Editing a minibinder against the sarcosine oxidase gamma subunit

The target is the sarcosine oxidase gamma subunit from Rhodobacterales.

Target sequence: MADTTPPKLTPAKLSAAKLTARTPFAGLLPISEGATTLSEVTHDAITWISPAKGKMATVSKALAKQTGASFPDPGRIEGAAVWSGPGQALLLGPTFKPIKGAAASDQSSAWACCALNGPDARAVLARLVPIDLRPESFAEGHVARTLLGHMNCVLLHRSADRYEIMVFRSMATTAAHEIAEAMALVAARSRHL

Starting minibinder sequence: DDAFIDYLFFLLNQWMQTGDEEVREQLAEALEEYEKYGGSLENHPELKASFEQMKAEKEIAAQ

The two are predicted to dock like this:
Amino acid sequence: MADTTPPKLTPAKLSAAKLTARTPFAGLLPISEGATTLSEVTHDAITWISPAKGKMATVSKALAKQTGASFPDPGRIEGAAVWSGPGQALLLGPTFKPIKGAAASDQSSAWACCALNGPDARAVLARLVPIDLRPESFAEGHVARTLLGHMNCVLLHRSADRYEIMVFRSMATTAAHEIAEAMALVAARSRHL
Amino acid sequence: DDAFIDYLFFLLNQWMQTGDEEVREQLAEALEEYEKYGGSLENHPELKASFEQMKAEKEIAAQ
Repeated sequence: MADTTPPKLTPAKLSAAKLTARTPFAGLLPISEGATTLSEVTHDAITWISPAKGKMATVSKALAKQTGASFPDPGRIEGAAVWSGPGQALLLGPTFKPIKGAAASDQSSAWACCALNGPDARAVLARLVPIDLRPESFAEGHVARTLLGHMNCVLLHRSADRYEIMVFRSMATTAAHEIAEAMALVAARSRHL
Repeated sequence: DDAFIDYLFFLLNQWMQTGDEEVREQLAEALEEYEKYGGSLENHPELKASFEQMKAEKEIAAQ
């Protein structure tokens, strides 16, 4: 109850205009353990898109014309367009030009993106995410909004042994460490023979 | 300032986990207050992105 009271604000000086172009996982990835590799994924742009009520079909057509990607169905990936919640998608890679009837937000700086590759990738993720990862439940071309440990994440199933993981940029170090720990545990169990 | 940023992230994470509209409104109000009092979101892209998302949703709904 008392923790909902906002702290007292002090005006910040304007000092952060010169940003160094470091990627979120710089100095942290790649990591390999046993049969899996964790590597950074870089997108030229990340745009959040949400069609206004009643505008889905028009927006989907315009998006496909602009980018080659239709607006995705729930839990699905359509080329560069990835479902990210009811009536919402993230466009990964292409530059976005505004579409009439769609809300949009540039989120290029908000996400840290990585890929987990290898035959044990699902076993690694099973230690971290609270969803059913079996292929009949989470197939190639599927995406979920879920948790990686306690971190909000977007999880993409790209191909048989490739998963991509998006967390908030500020969580990059924690995510890399937690995934690497799970990778090491899975690798250690494989060596118990 | 760091404390208020921590509060904003607490609200953002709660909203993302629950989808609670009351938490969403608290977050929106807190973000508006932060900028009103001279706070900058330039170094906090997650919060900036969330605020821009909320603004975009409001603008499209007004059409």

All structures and binding outcomes here are computed predictions, not laboratory measurements.

What does changing Asn13 to Phe and Met16 to Phe, both in the binder's first helix, do to the interaction with the target? The starting design has no reliable placement on the target, so neither old residue has contacts to cite. The pair loosens the predicted interaction. The variant cannot be placed either, leaving the decline unexplained, and the starting sequence remains the working design.

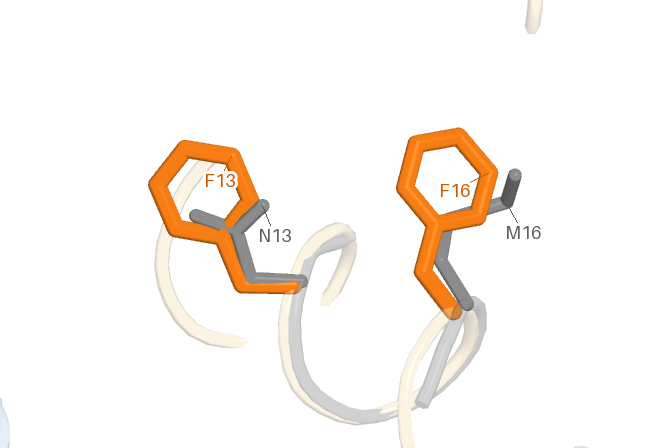
Binder edits Asn13 to Phe and Met16 to Phe, with old side chains gray and new ones orange; target residues, blue in close-ups, are too distant to appear here. The close-ups each come from a single predicted structure, whose polar contacts are dashed; the text follows the consensus of the predictions, so the two can differ.

How does Glu52 to Gln with Ile60 to Leu, in the binder's third helix, look for binding? Neither old residue has an established target partner. The result is unremarkable, with predicted binding about the same. Removing a charge and reshaping a hydrophobic side chain still yields no dependable complex, and neither edit is kept.

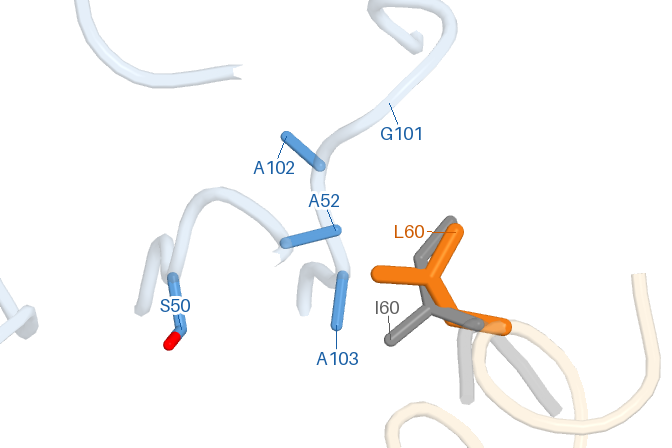
Binder edit Ile60 to Leu, with target Ser50, Ala52, Gly101, Ala102 and Ala103.

Does the binder gain or lose affinity with Phe10 to Asn in its first helix and Glu46 to Pro in its third? The old contacts are again unknown. It loses predicted affinity, and the edits are dropped. No trustworthy interface emerges to explain this, although both Asn and Pro can destabilize a helix.

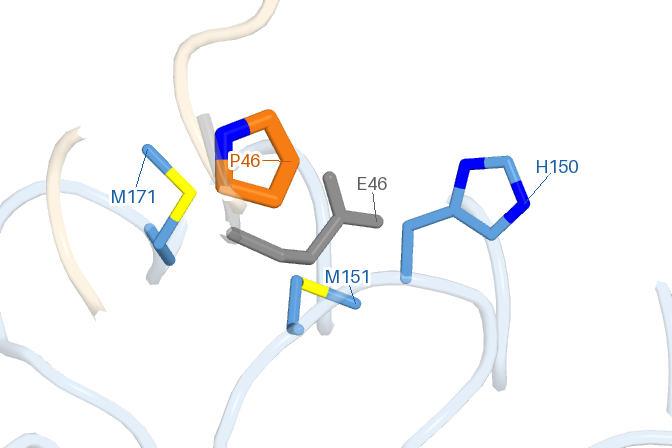
Binder edit Glu46 to Pro, with target His150, Met151 and Met171.

Is the variant with Phe9 to Tyr and Met16 to Phe an improvement over the working design? Both positions lie in the binder's first helix, without defined contacts so far. Yes, it is a predicted improvement, and it becomes the working design. The binder now settles on a definite site. Phe16 rests against target Arg145, Asn152, Cys153 and Phe168, while Tyr9 grazes target Ser170. The ring at position 16 plausibly acts as an anchor, but the two edits' contributions cannot be separated.

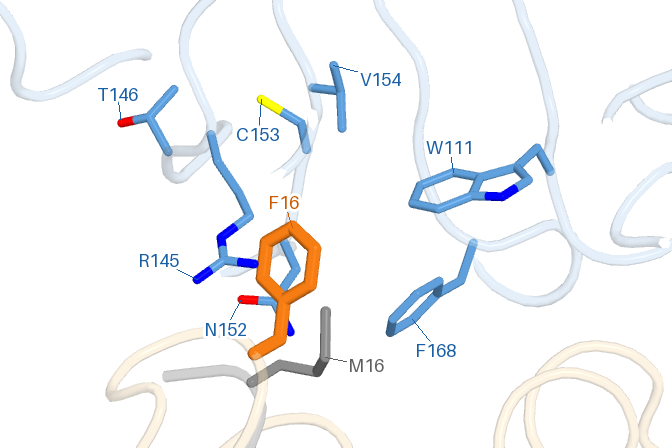
Binder edit Met16 to Phe, with target residues including Arg145, Asn152, Cys153 and Phe168.

What does Asn13 to Phe alone do to the interaction? In the working design, this first-helix Asn forms a hydrogen bond with target Asn152. The edit greatly loosens the modelled interaction and is discarded. The binder's placement becomes uncertain. A Phe side chain cannot supply that hydrogen bond, and in this sequence it apparently gains too little in exchange.

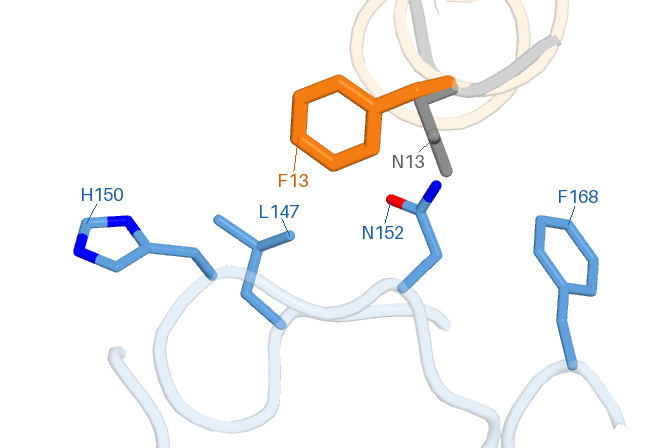
Binder edit Asn13 to Phe, with target Leu147, His150, Asn152 and Phe168.

How does Gly19 to Met look for binding? Gly19 sits in a binder loop and makes no consistent contact with the target. It looks very poor: predicted binding deteriorates sharply, so Gly stays. The variant has no clear docking position. Glycine allows backbone angles that other residues resist, so the loop may need it to turn and arrange the helices.

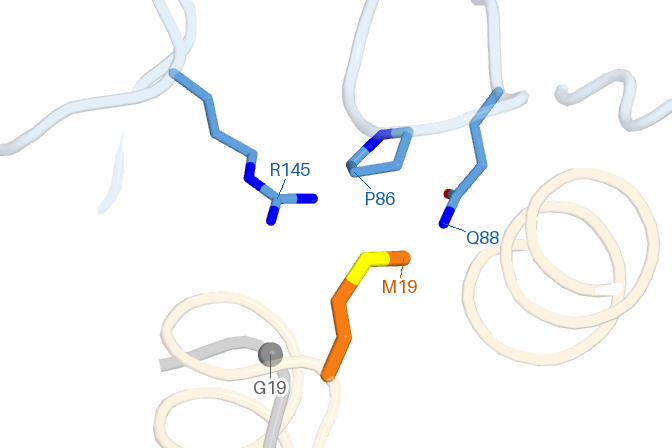
Binder edit Gly19 to Met, with target Pro86, Gln88 and Arg145.

Does Ile60 to Asp gain or lose affinity? Ile60, in the binder's third helix, lies against target Ala52, Gly101 and Ala103. The variant loses computed affinity and is set aside. It cannot be positioned reliably, probably because this patch of small nonpolar residues offers a carboxylate little to replace the water it would shed.

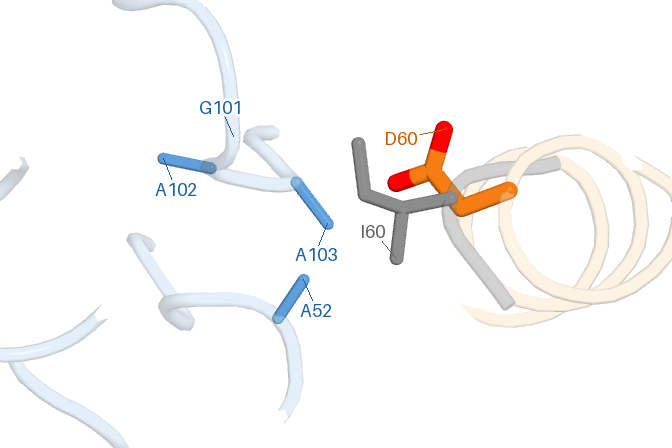
Binder edit Ile60 to Asp, with target Ala52, Gly101, Ala102 and Ala103.

Is Gly19 to Met combined with Ile60 to Leu an improvement? The binder's loop Gly has no regular partner, whereas its Ile60 covers target Ala52, Gly101 and Ala103. No, it is predicted to be a large step backward, and the working design stands. No convincing complex forms in the model. Met19 alone causes a similar setback, so this says little about Leu60.

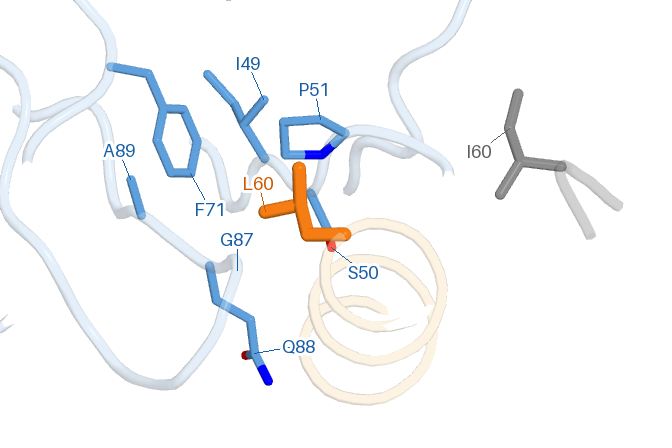
Binder edit Ile60 to Leu in an overlay, with target residues including Ile49, Ser50, Pro51 and Phe71.

What do Phe16 to His and Gln53 to Asn do to the interaction? Binder Phe16 contacts target Arg145, Asn152, Cys153 and Phe168, while Gln53, in the third helix, leans on target Trp48 and hydrogen bonds to target Gln107. The edits severely loosen the predicted interaction, and neither is retained. New contacts cannot be assigned. His is smaller and more polar than Phe, and Asn has less reach than Gln, so either could be responsible.

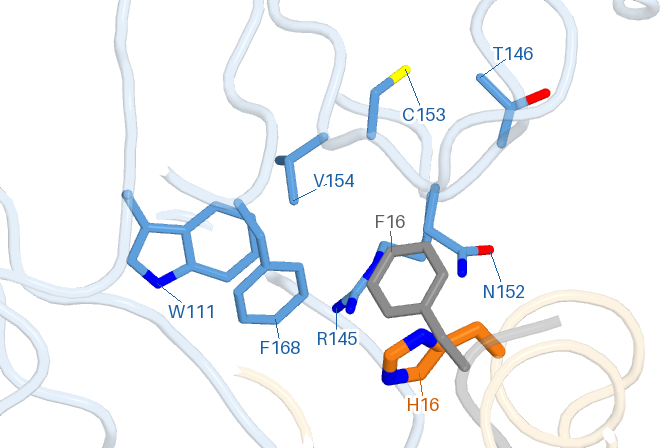
Binder edit Phe16 to His, with target residues including Arg145, Asn152, Cys153 and Phe168.

How does Phe16 to Trp with Ile60 to Leu look for binding? The old binder residues occupy separate patches, Phe16 by target Arg145, Asn152, Cys153 and Phe168, and Ile60 by target Ala52, Gly101 and Ala103. It looks promising: predicted binding improves, and both edits enter the working design. Trp16 meets target Trp111, Arg145, Asn152, Val154 and Phe168, and its backbone hydrogen bonds to Arg145. Leu60 keeps the old contacts and adds target Ala102. Both side chains may fill their patches better, though neither can take sole credit.

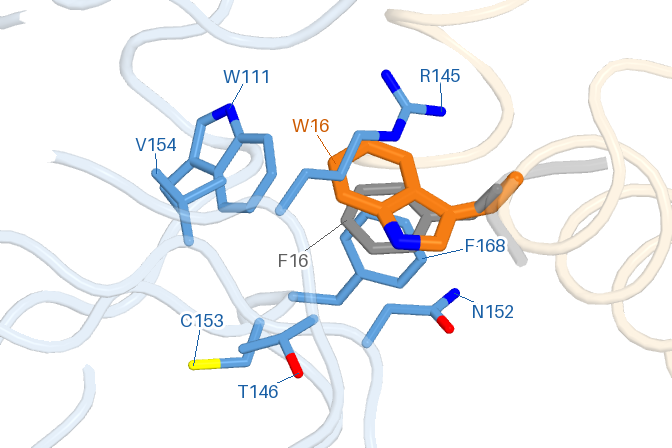
Binder edit Phe16 to Trp, with target residues including Trp111, Arg145, Asn152, Val154 and Phe168.

Does the binder gain or lose affinity with Glu52 to Met and Gln53 to Arg in its third helix? Glu52 only brushes target Ser105, while Gln53 touches target Trp48 and hydrogen bonds to target Gln107. It is expected to lose affinity, so both edits are dropped. Met52 and Arg53 keep much the same partners, but contacts shift elsewhere. Binder Trp16 gains a hydrogen bond to the backbone of target Thr146 and leaves target Phe168. Binder Ala49 trades packing against target Gln107 for a backbone hydrogen bond, and binder Gln17 loses its bond to target Asn152. The longer Arg may nudge the whole binder into a poorer fit.

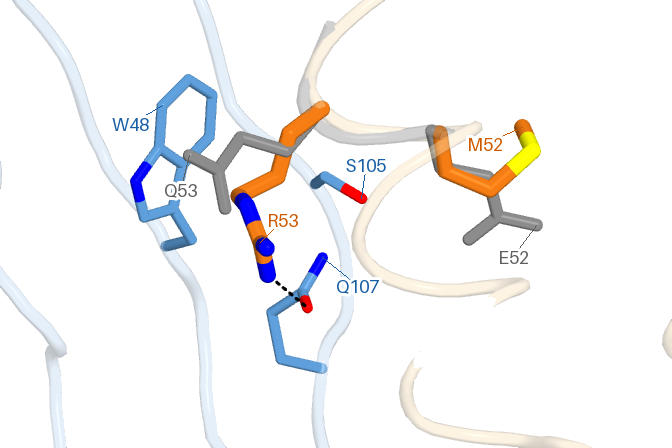
Binder edits Glu52 to Met and Gln53 to Arg, with target Trp48, Ser105 and Gln107.

Is Tyr9 to Leu with Glu46 to Lys an improvement? Binder Tyr9 just reaches target Ser170, while binder Glu46 hydrogen bonds to that serine and rests on target Phe168. No, the prediction is a large step backward, and the variant is rejected. Its position on the target is unresolved. Lys reverses the charge and its side chain cannot accept a hydrogen bond, a plausible cause, although losing the Tyr ring may also matter.

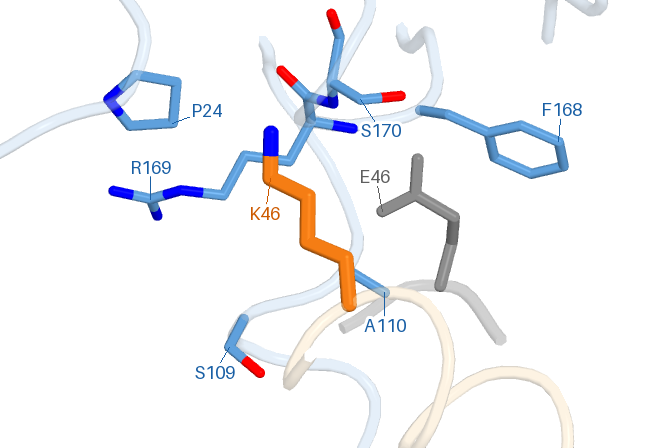
Binder edit Glu46 to Lys, with target residues including Ala110, Phe168, Arg169 and Ser170.

What does Asn13 to Phe do to the interaction now that the binder carries Trp16 and Leu60? Asn13 still hydrogen bonds to target Asn152. The edit greatly loosens the computed interaction and is not kept. The binder loses its defined placement, suggesting that in this setting too the ring does not make up for the missing polar contact.

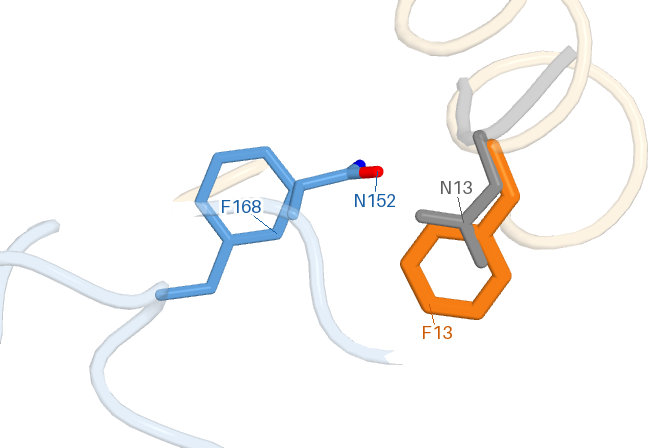
Binder edit Asn13 to Phe, with target Asn152 and Phe168.

How does Trp16 to Ile with Pro45 to Tyr look for binding? Binder Trp16 spans target Trp111, Arg145, Asn152, Val154 and Phe168, and Pro45, in the third helix, touches target Ser109. It looks very poor, with modelled binding falling steeply, and the working design is unchanged. No dependable contacts remain. Ile lacks the broad face of Trp, and Tyr may crowd the space Pro occupies, but their effects are not separated.

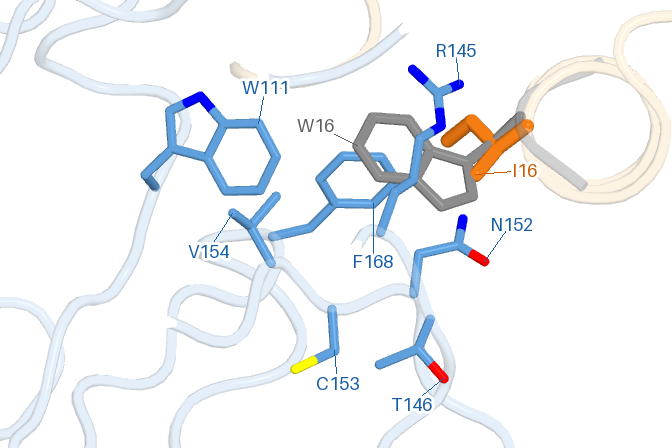
Binder edit Trp16 to Ile, with target residues including Trp111, Arg145, Val154 and Phe168.

Does the variant with Trp16 to Met and Leu60 to Ala gain or lose affinity? Binder Trp16 fills the patch around target Arg145 and Phe168, and Leu60 covers target Ala52 and Gly101 through Ala103. It loses a great deal of predicted affinity and is discarded. The model finds no settled arrangement, perhaps because shrinking both side chains removes too much buried nonpolar surface.

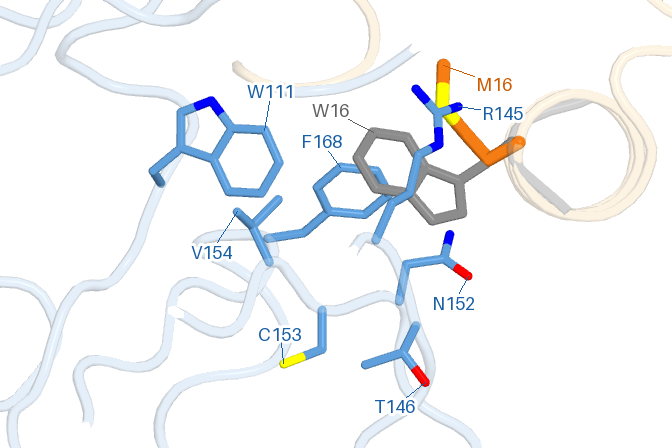
Binder edit Trp16 to Met, with target residues including Trp111, Arg145, Asn152 and Phe168.

Is Glu46 to Asp an improvement over the working design? This third-helix Glu lies against target Phe168 and hydrogen bonds to target Ser170. Yes, predicted binding improves, and Asp46 is carried forward. It keeps those contacts, adds target Ala110 and forms hydrogen bonds to the backbone of target Arg169 and Ser170. Binder Tyr9 also sits more firmly against Ser170. With the charge unchanged, the likely benefit is geometric: a shorter side chain puts the carboxylate where backbone amides can donate to it.

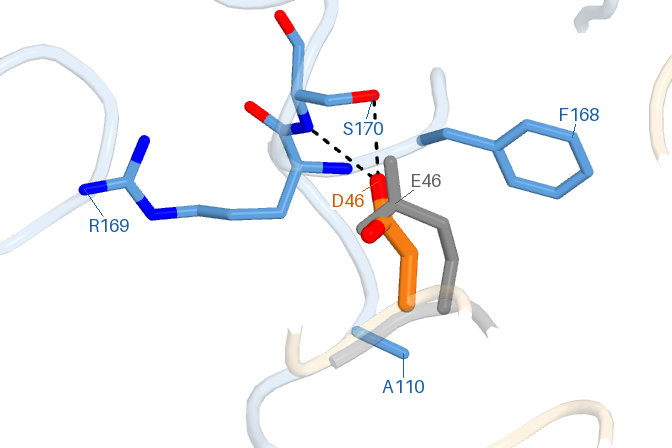
Binder edit Glu46 to Asp, with target Ala110, Phe168, Arg169 and Ser170.

What do Glu52 to His and Leu60 to Phe do to the interaction? Binder Glu52 skims target Ser105, and Leu60 contacts target Ala52 and Gly101 through Ala103. They greatly loosen the predicted interaction, and neither is adopted. His52 now presses against Ser105 and hydrogen bonds to it, while Phe60 loses only Ala52. These contacts do not explain so large a decline, though a rigid ring may suit that patch less well than Leu.

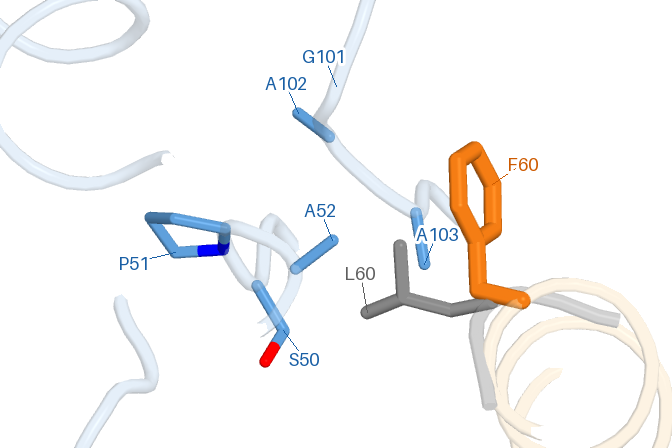
Binder edit Leu60 to Phe, with target residues including Ala52, Gly101, Ala102 and Ala103.

How does Phe10 to Tyr with Asn13 to Phe look for binding? In the binder's first helix, Phe10 has no lasting target contact and Asn13 hydrogen bonds to target Asn152. It looks promising: predicted binding improves, and both edits are kept. Tyr10 also lacks a steady partner, while Phe13 nestles against target Phe168 and Met171. Nonpolar packing may now repay the lost hydrogen bond. Since Phe13 alone fares badly in earlier designs, its value probably depends on Tyr10, Asp46 or both.

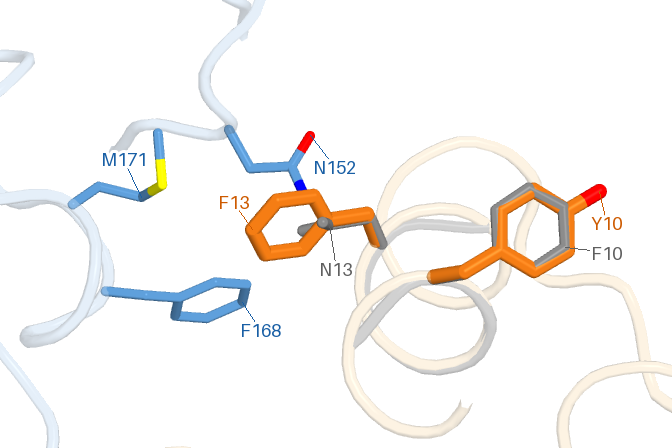
Binder edits Phe10 to Tyr and Asn13 to Phe, with target Asn152, Phe168 and Met171.

This variant is the best overall, with a confidently modelled interface and far better predicted binding than the start. It carries Phe9 to Tyr, Phe10 to Tyr, Asn13 to Phe, Met16 to Trp, Glu46 to Asp and Ile60 to Leu.

Final sequence: DDAFIDYLYYLLFQWWQTGDEEVREQLAEALEEYEKYGGSLENHPDLKASFEQMKAEKELAAQ

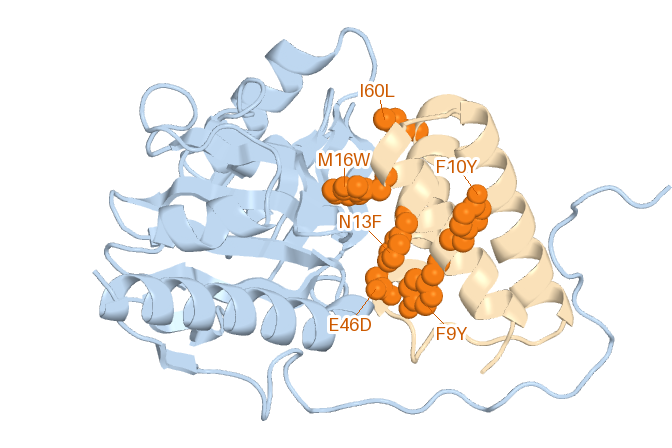
The whole final complex, with the target pale blue, the binder pale orange and side chains that differ from the start as orange spheres.

The predictions favor a binder that engages this target with two helices. On the first, Trp16 offers a broad aromatic face to target Arg145, Asn152, Val154 and Phe168, with binder Leu12 and Phe13 adding hydrophobic cover around Phe168. Binder Tyr9 meets target Ser170, and binder Gln17 touches target Leu147 and hydrogen bonds to target Asn152.

On the third helix, they favor a short acid at position 46 for target Ser170 and its backbone, Gln53 for target Trp48 and Gln107, and a medium aliphatic side chain, Leu60, for the target's alanine and glycine patch. Binder Pro45, Ala49 and Glu57 add packing against target Ser109, Gln107 and Trp48, respectively.

The predictions argue against Met in place of the binder's loop Gly19, Asp at position 60, and Phe13 without the accompanying Tyr10 and Asp46. Less directly, because the evidence comes from paired edits, they discourage His, Ile or Met at 16, Lys or Pro at 46, Asn or Arg at 53, and Ala or Phe at 60.